The target is a putative transcriptional regulator from Pseudomonadota, possibly just one domain of it: MSTNEQIAALSRSEIDIGFVHPPLGTDERLDVRDYPAEDLIAVLPDDRQTHGVTLADIARHGLIMFPAAQGPALHAHIMDTFTKAGLDVQIVQEATRALTMLSLVSAGLGAALLPRSTQRLMFRGVRYAPITDVSLPAWPLAVITKRRPRPTIVDSVWKLLVQT

The starting nanobody, numbered sequentially along its chain: QVQLQESGGGLEQPGGSLRLSCATSGVDFSLVSIGWYRQAPGKQRELVATFNSGGITYYADFVEGRFTISRDNAKNTVYLQMNGLRPEDTAVYYCHAKIRLRGDDELHSYWGQGTQVTVSS

Folding the sequences together gives this model.
């Protein structure tokens, strides 16, 4: 579910809490809190390698990437990292959802950069590898909910999510 | 040279069927993925379906179970069976392969010349 879809679902009370990628526009009807960002990990077609990868390895596969409109700052920062390394990486396919990206990687279309926690999915046909030669920006997250008033149980869950 | 030759396009009625073929030929290579993209007039090229050498497949959401990608290894041919055709499926369909040439870890992309699919009302 995209950021806009989650904001709409919050408006219709179809969900109570959303997880989205900043930056967000200002909306006075939402409470927004930065959630701890995750490091990115490389996801590649399963090729029997078990150790980390470089940016050059990722560029050699071609990159499966989210649309720039979905997260312009993160998108630009990722692409700049390749540029600063002297690499001309090609975006071979755009996808908006992590499961779609995993499916495309497993089908051999390219490599992806996803939050480290994605490896818990144990998606068949991919390998997960840390990036060994550079630091990429962390995958920013924010948690959102309707600004008060909201049901007591939602408020309790919200307070748990926004504490360290 | 690696070459991709599409065939099987044509004109169909809504609800009809077509079977696209992509024959592969050329120098010694191993297939990483092969599949189909389409491009309607005024639109960007979009992925339709693909699979890797191990048979793992991907289908775009708009396919909605109507299309099936398959391979005949004996003929080095990949097919796209298109059922339940709709006017919005009208596009040029391109075969695309990612391959690894013998002795080379670098991946190469190859495109066919395209075959026109037209669905009228």
């Amino acid at each position: 579910m995209s950021t806009n879809e989650q904001i709409a679902a919050l408006s219709r009370s179809e969900i109570d809490i959303g997880f989205v990628h900043p930056p967000l526009g200002t909306d006075e009807r939402l409470d927004v809190r930065d959630y701890p960002a995750e490091d990115l990990i490389a996801v590649l077609p399963d090729d029997r390698q078990t150790h980390g990868v470089t940016l050059a390895d990722i560029a050699r596969h071609g990159l499966i990437m989210f649309p720039a409109a979905q997260g312009p700052a993160l998108h630009a920062h990722i692409m700049d990292t390749f540029t600063k390394a002297g690499l001309d990486v090609q975006i071979v396919q755009e996808a908006t959802r992590a499961l779609t990206m995993l499916s495309l990687v497993s089908a051999g279309l390219g490599a992806a950069l996803l939050p480290r926690s994605t490896q818990r999915l144990m998606f068949r046909g991919v390998r997960y590898a840390p990036i060994t030669d550079v630091s990429l920006p962390a995958w920013p997250l924010a948690v959102i909910t309707k600004r008060r008033p909201r049901p007591t149980i939602v408020d309790s869950v919200w307070k748990l999510l926004v504490q360290t | 040279q690696v070459q991709l030759q599409e065939s099987g396009g044509g004109l169909e009625q809504p609800g009809g069927s077509l079977r696209l073929s992509c024959a592969t030929s050329g120098v010694d290579f191993s297939l990483v993925s092969i599949g189909w993209y389409r491009q309607a007039p005024g639109k960007q090229r979009e992925l339709v379906a693909t699979f890797n050498s191990g048979g793992i497949t991907y289908y775009a959401d708009f396919v909605e179970g109507r299309f099936t990608i398959s391979r005949d290894n004996a003929k080095n041919t990949v097919y796209l069976q298109m059922n339940g055709l709709r006017p919005e499926d009208t596009a040029v369909y391109y075969c695309h392969a990612k391959i690894r040439l013998r002795g080379d870890d670098e991946l190469h992309s190859y495109w066919g010349q395209g075959t026109q699919v037209t669905v009228s009302s």

Every structure and outcome here comes from computation, so "stronger" and "weaker" describe predictions, not measured affinities.

## Step 1: V32K+S33L

We begin in the nanobody's CDR1, where the likely effect of V32K+S33L was weaker predicted binding. The pair put a long, positively charged side chain in place of valine and a bulky hydrophobic one in place of serine. Neither the start nor the variant could be placed reliably on the target, so contacts could not tell us which mutation mattered. The start remained the working design.

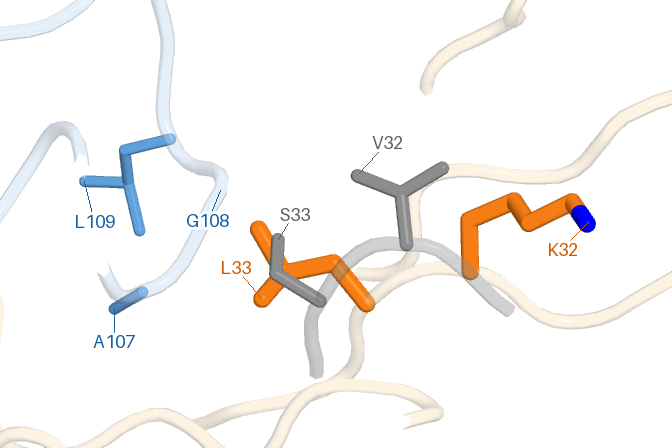
V32K+S33L near the target's Ala107, Gly108 and Leu109, with old side chains in gray, new ones in orange and target residues in blue. Here and below, any dashes link polar atoms that lie close in one sampled model; only those that persist from model to model count as bonds in the text.

## Step 2: L107S

Over in CDR3, the L107S variant's predicted affinity was lower than the working design's. Serine gave up most of leucine's nonpolar surface, which may have been the cost, but with both poses uncertain that was only a guess. Leucine stayed.

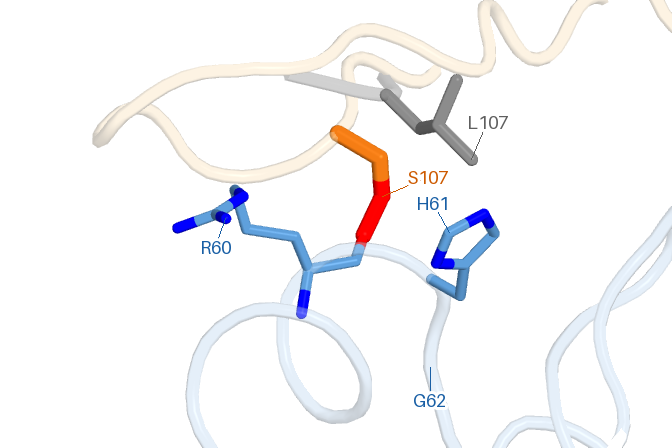
L107S beside the target's Arg60, His61 and Gly62.

## Step 3: N52R

Next came N52R, in CDR2, and the computed call was worse. A compact, neutral amide had become a long, charged side chain. Again there was no trustworthy pose to explain the result, and the mutation was dropped.

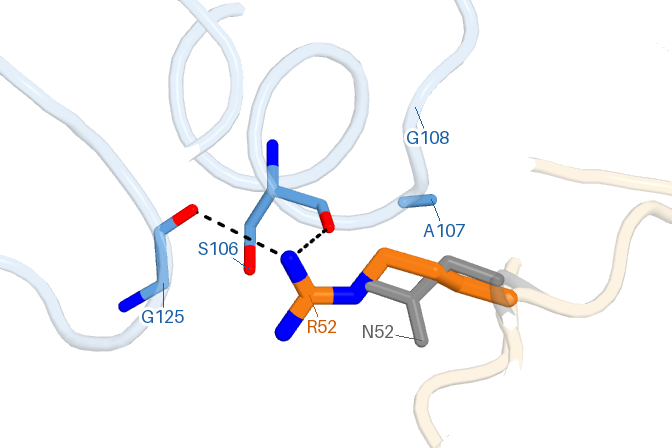
N52R with the target's Ser106, Ala107, Gly108 and Gly125.

## Step 4: N52H

Predicted affinity after N52H was reduced. Histidine can donate and accept hydrogen bonds, as asparagine can, but it is a larger, rigid ring. Both replacements at this position added bulk, so perhaps size was the problem, although the pose remained unresolved. The binder kept Asn52.

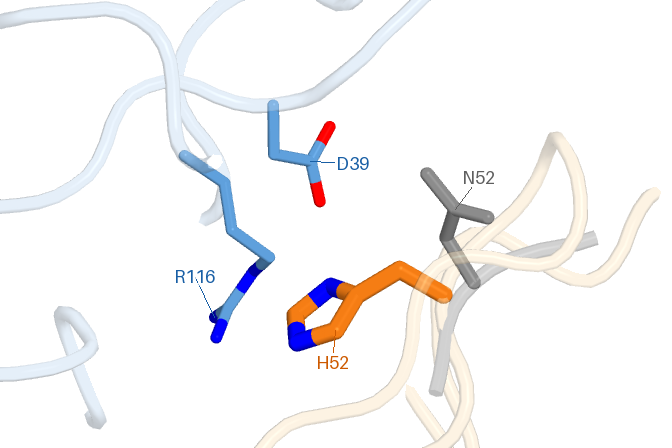
N52H with the target's Asp39 and Arg116, the old binder laid onto the new pose.

## Step 5: Y58F

For Y58F, also in CDR2, the expected effect was stronger binding. With tyrosine the nanobody had no settled position, but now it had one, with Phe58 resting against Thr100, Ser103 and Leu104 on a target helix.

Notice how small the change was: one hydroxyl removed. A plain aromatic ring can cover leucine and the methyl group of threonine without needing a hydrogen-bond partner, which plausibly helped here. This became the working design.

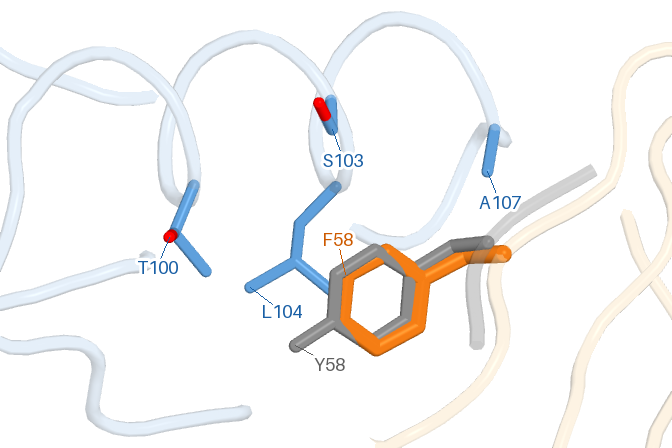
Y58F against the target's Thr100, Ser103, Leu104 and Ala107.

## Step 6: F58R

At the same position, F58R gave a far lower predicted affinity than the working design. The ring's contacts with the target's Thr100, Ser103 and Leu104 gave way to an uncertain pose. Presumably a flexible, charged side chain was a poor match for this uncharged patch. Phe58 was retained.

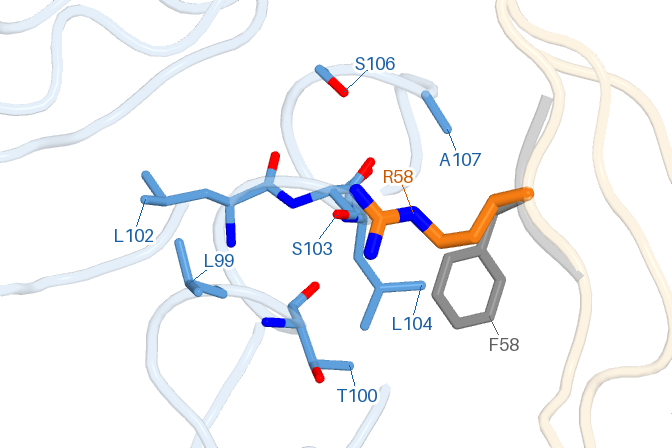
F58R, laid onto the earlier design's pose, with the target's Leu99, Thr100, Leu102, Ser103, Leu104, Ser106 and Ala107.

## Step 7: L107V

Back in CDR3, the modelled verdict on L107V was far worse. The binder's Leu107 had been lying against the target's His61, and with valine the complex could no longer be placed with confidence. Valine is hydrophobic too, but it is shorter and branches closer to the backbone. That suggested the position needed reach as well as nonpolar character, and leucine remained.

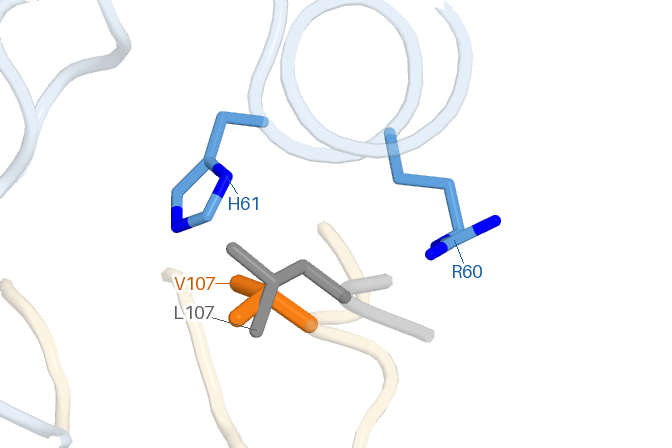
L107V next to the target's Arg60 and His61.

## Step 8: F51M

With F51M in CDR2, computed affinity improved greatly. Yet the old phenylalanine and the new methionine both merely grazed the target's Ala107, and the binder's Leu47 and Thr50 actually lost their contacts with the target's Leu109.

So the contacts did not explain this gain. A flexible methionine may have let CDR2 sit more comfortably within the nanobody, but that is speculation. Met51 joined Phe58 in the working design.

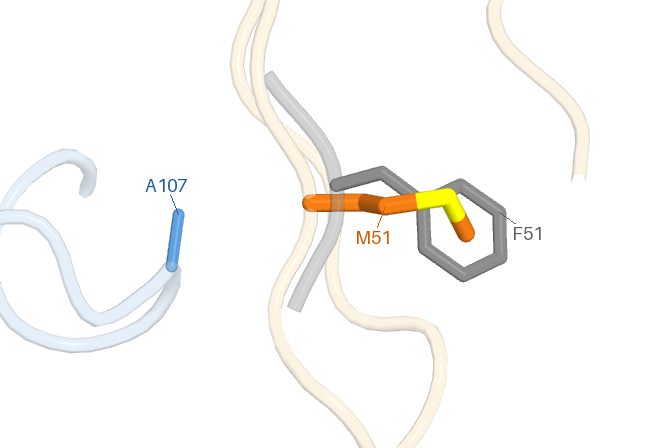
F51M near the target's Ala107.

## Step 9: T57S+L107D

The predicted effect of T57S+L107D was much weaker binding. Beforehand, Thr57 in CDR2 had only brushed the target's Ala107, while Leu107 in CDR3 leaned on His61. Afterwards there was no reliable pose.

You might expect an aspartate to welcome the target's nearby Arg60, but it also removed nonpolar surface, as serine and valine had. That made L107D the likelier culprit, though the mutations were not tested separately. Neither was kept.

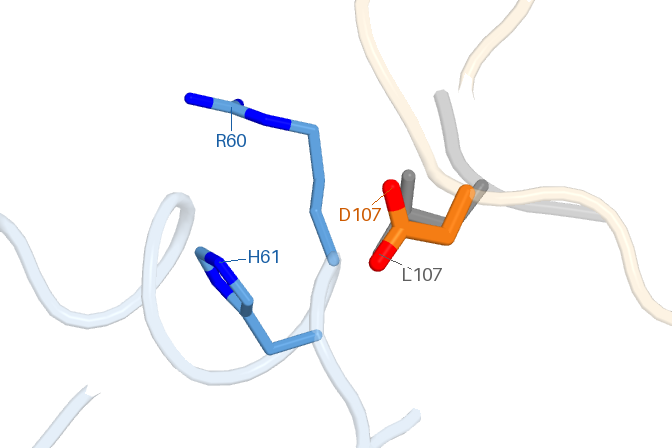
L107D beside the target's Arg60 and His61.

## Step 10: D104S+L107F

The D104S+L107F variant, changed twice in CDR3, had a higher predicted affinity than the working design. Position 104 made no consistent contact as either aspartate or serine. At position 107, leucine had reached only the target's His61, whereas phenylalanine lay against Arg60 as well. A broad aromatic face suits both a histidine ring and an arginine side chain.

Elsewhere, the binder's Ser33 gained a hydrogen bond to the backbone of the target's Ala107. Salt bridges from the binder's Arg100 to the target's Asp47, and from the binder's Asp105 to the target's Arg48, disappeared. So did a close approach of like charges between that same Arg100 and Arg48. This step alone could not divide the credit, and both mutations were carried forward.

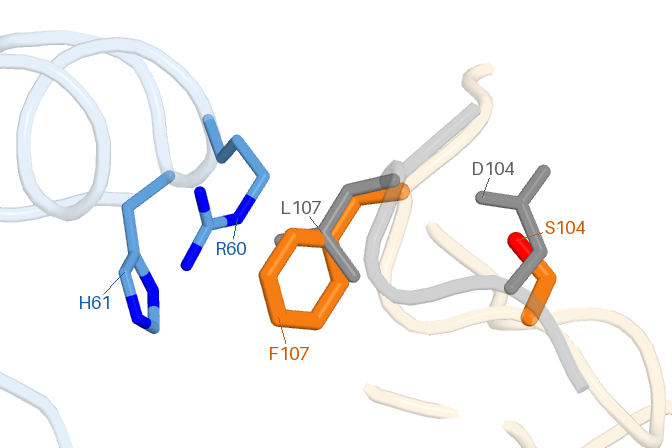
D104S+L107F with the target's Arg60 and His61.

## Step 11: F58Y

Then F58Y restored the original tyrosine in CDR2, and the computed call was no real difference. Tyrosine covered the target's Thr100, Ser103 and Leu104 just as phenylalanine had.

This qualified the lesson of step 5. The hydroxyl was evidently not forbidden, and its cost seemed to depend on the rest of the binder. The working design kept Phe58.

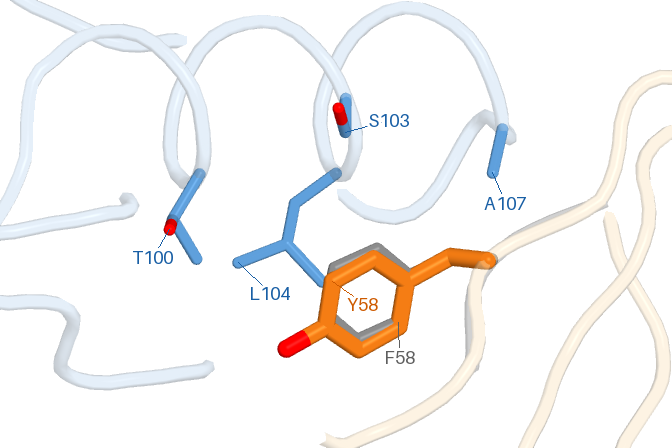
F58Y against the target's Thr100, Ser103, Leu104 and Ala107.

## Step 12: V32K

Predicted affinity after V32K, this time on its own, was essentially unchanged. Val32 in CDR1 had sat against the target's Gly108, while lysine made only glancing contact with Ala107 and Gly108.

The binder's Asn52 gained a backbone-to-backbone hydrogen bond with the target's Ala107, and the backbone of its Asp105 gained one to the target's Arg60. Meanwhile the binder's Glu106 lost contact with Arg60. These shifts may have roughly cancelled, and valine stayed.

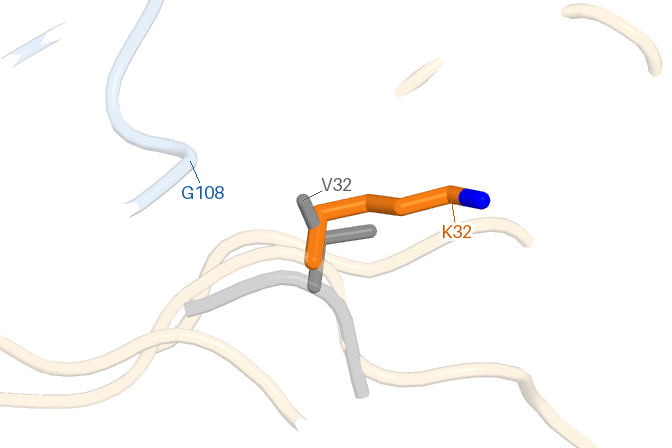
V32K near the target's Gly108.

## Step 13: F58L

The expected effect of F58L was far weaker binding. Where phenylalanine had covered the target's Thr100, Ser103 and Leu104, leucine left the model without a dependable pose. Since tyrosine had been tolerated and arginine had not, the common requirement appeared to be a flat aromatic ring, with hydrophobicity alone insufficient. The mutation was set aside.

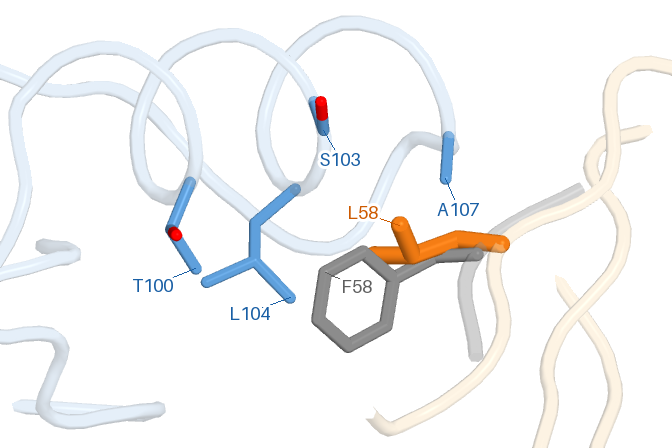
F58L with the target's Thr100, Ser103, Leu104 and Ala107.

## Step 14: F58Y+F107L

Compared with the working design, the F58Y+F107L variant had a lower predicted affinity. Tyr58 preserved the ring's contacts on the target helix, but Leu107 held only the target's His61 and no longer reached Arg60. The binder also lost the hydrogen bond from Ser33 to the target's Ala107 backbone, and the contact between Glu106 and Arg60.

Because F58Y alone had been neutral, the loss pointed to F107L. That in turn supported a role for Phe107 in the gain at step 10. Both phenylalanines stayed.

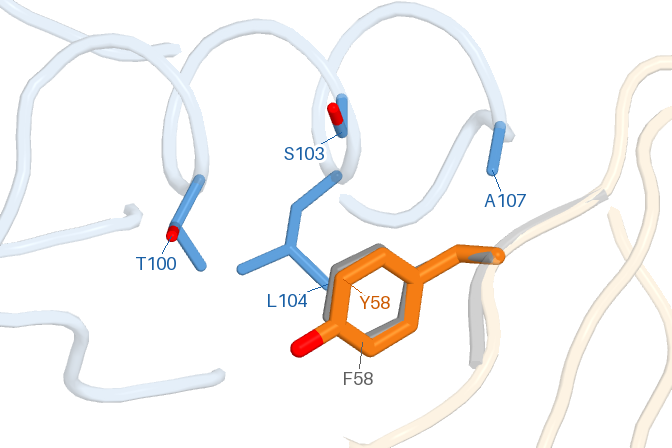
F58Y against the target's Thr100, Ser103, Leu104 and Ala107.

## Step 15: S33E+F58T

For S33E+F58T, the modelled call was far worse. Ser33 in CDR1 had hydrogen-bonded to the target's Ala107 backbone and nestled against Gly108, while Phe58 in CDR2 had covered Thr100, Ser103 and Leu104. The variant had no convincing pose.

Glutamate may have been too long and charged for serine's close approach, but losing the ring could have been enough by itself, given steps 6 and 13. Neither mutation was adopted.

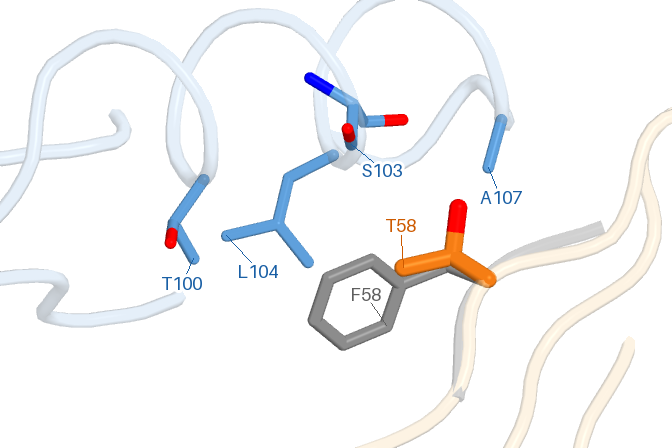
F58T, laid onto the earlier design's pose, with the target's Thr100, Ser103, Leu104 and Ala107.

## What the predictions favor

The best design overall came from step 10 and carried F51M+Y58F+D104S+L107F. It had a confidently modelled interface and was predicted to bind far better than the start.

Its sequence: QVQLQESGGGLEQPGGSLRLSCATSGVDFSLVSIGWYRQAPGKQRELVATMNSGGITFYADFVEGRFTISRDNAKNTVYLQMNGLRPEDTAVYYCHAKIRLRGSDEFHSYWGQGTQVTVSS

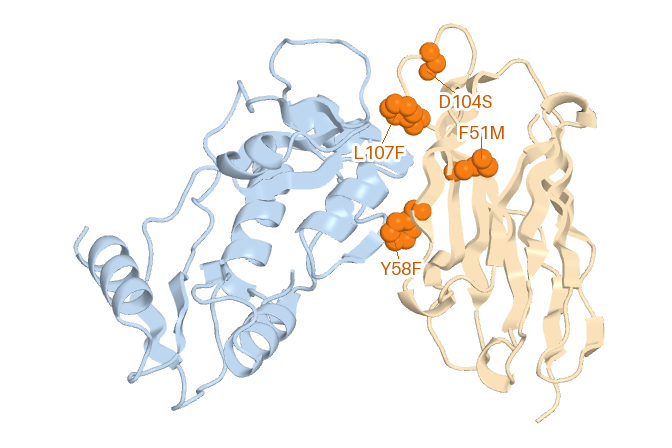
The whole final complex, with the target in pale blue, the binder in pale orange and the side chains that differ from the start as orange spheres.

So what does this target want? Above all, the predictions favor aromatic rings at binder positions 58 and 107. The first covers the target's Thr100, Ser103 and Leu104, with phenylalanine the safer choice and tyrosine acceptable in the improved binder. The second, a phenylalanine, spans the target's Arg60 and His61. Methionine at binder position 51 was strongly favored for reasons the contacts left open, while Ser104 was never tested alone.

Around those rings, the model relied on hydrogen bonds to the target's backbone: from the binder's Ser33 to Ala107, Asn52 to Ser106, and Lys98 to His61 and Leu109. The binder's Val32 met Gly108, Ile56 met Ser106, and Glu106 met Arg60. Its Thr50 and framework Leu47 were back against the target's Leu109, with Leu47 also reaching Gln93, and framework Asp61 formed a salt bridge with the target's Arg97. Most of these supporting residues were never varied, although position 32 tolerated lysine.

The predictions argue against non-aromatic residues at binder position 58 and small or polar ones at 107, and, more tentatively, against bulkier replacements for Ser33 and Asn52.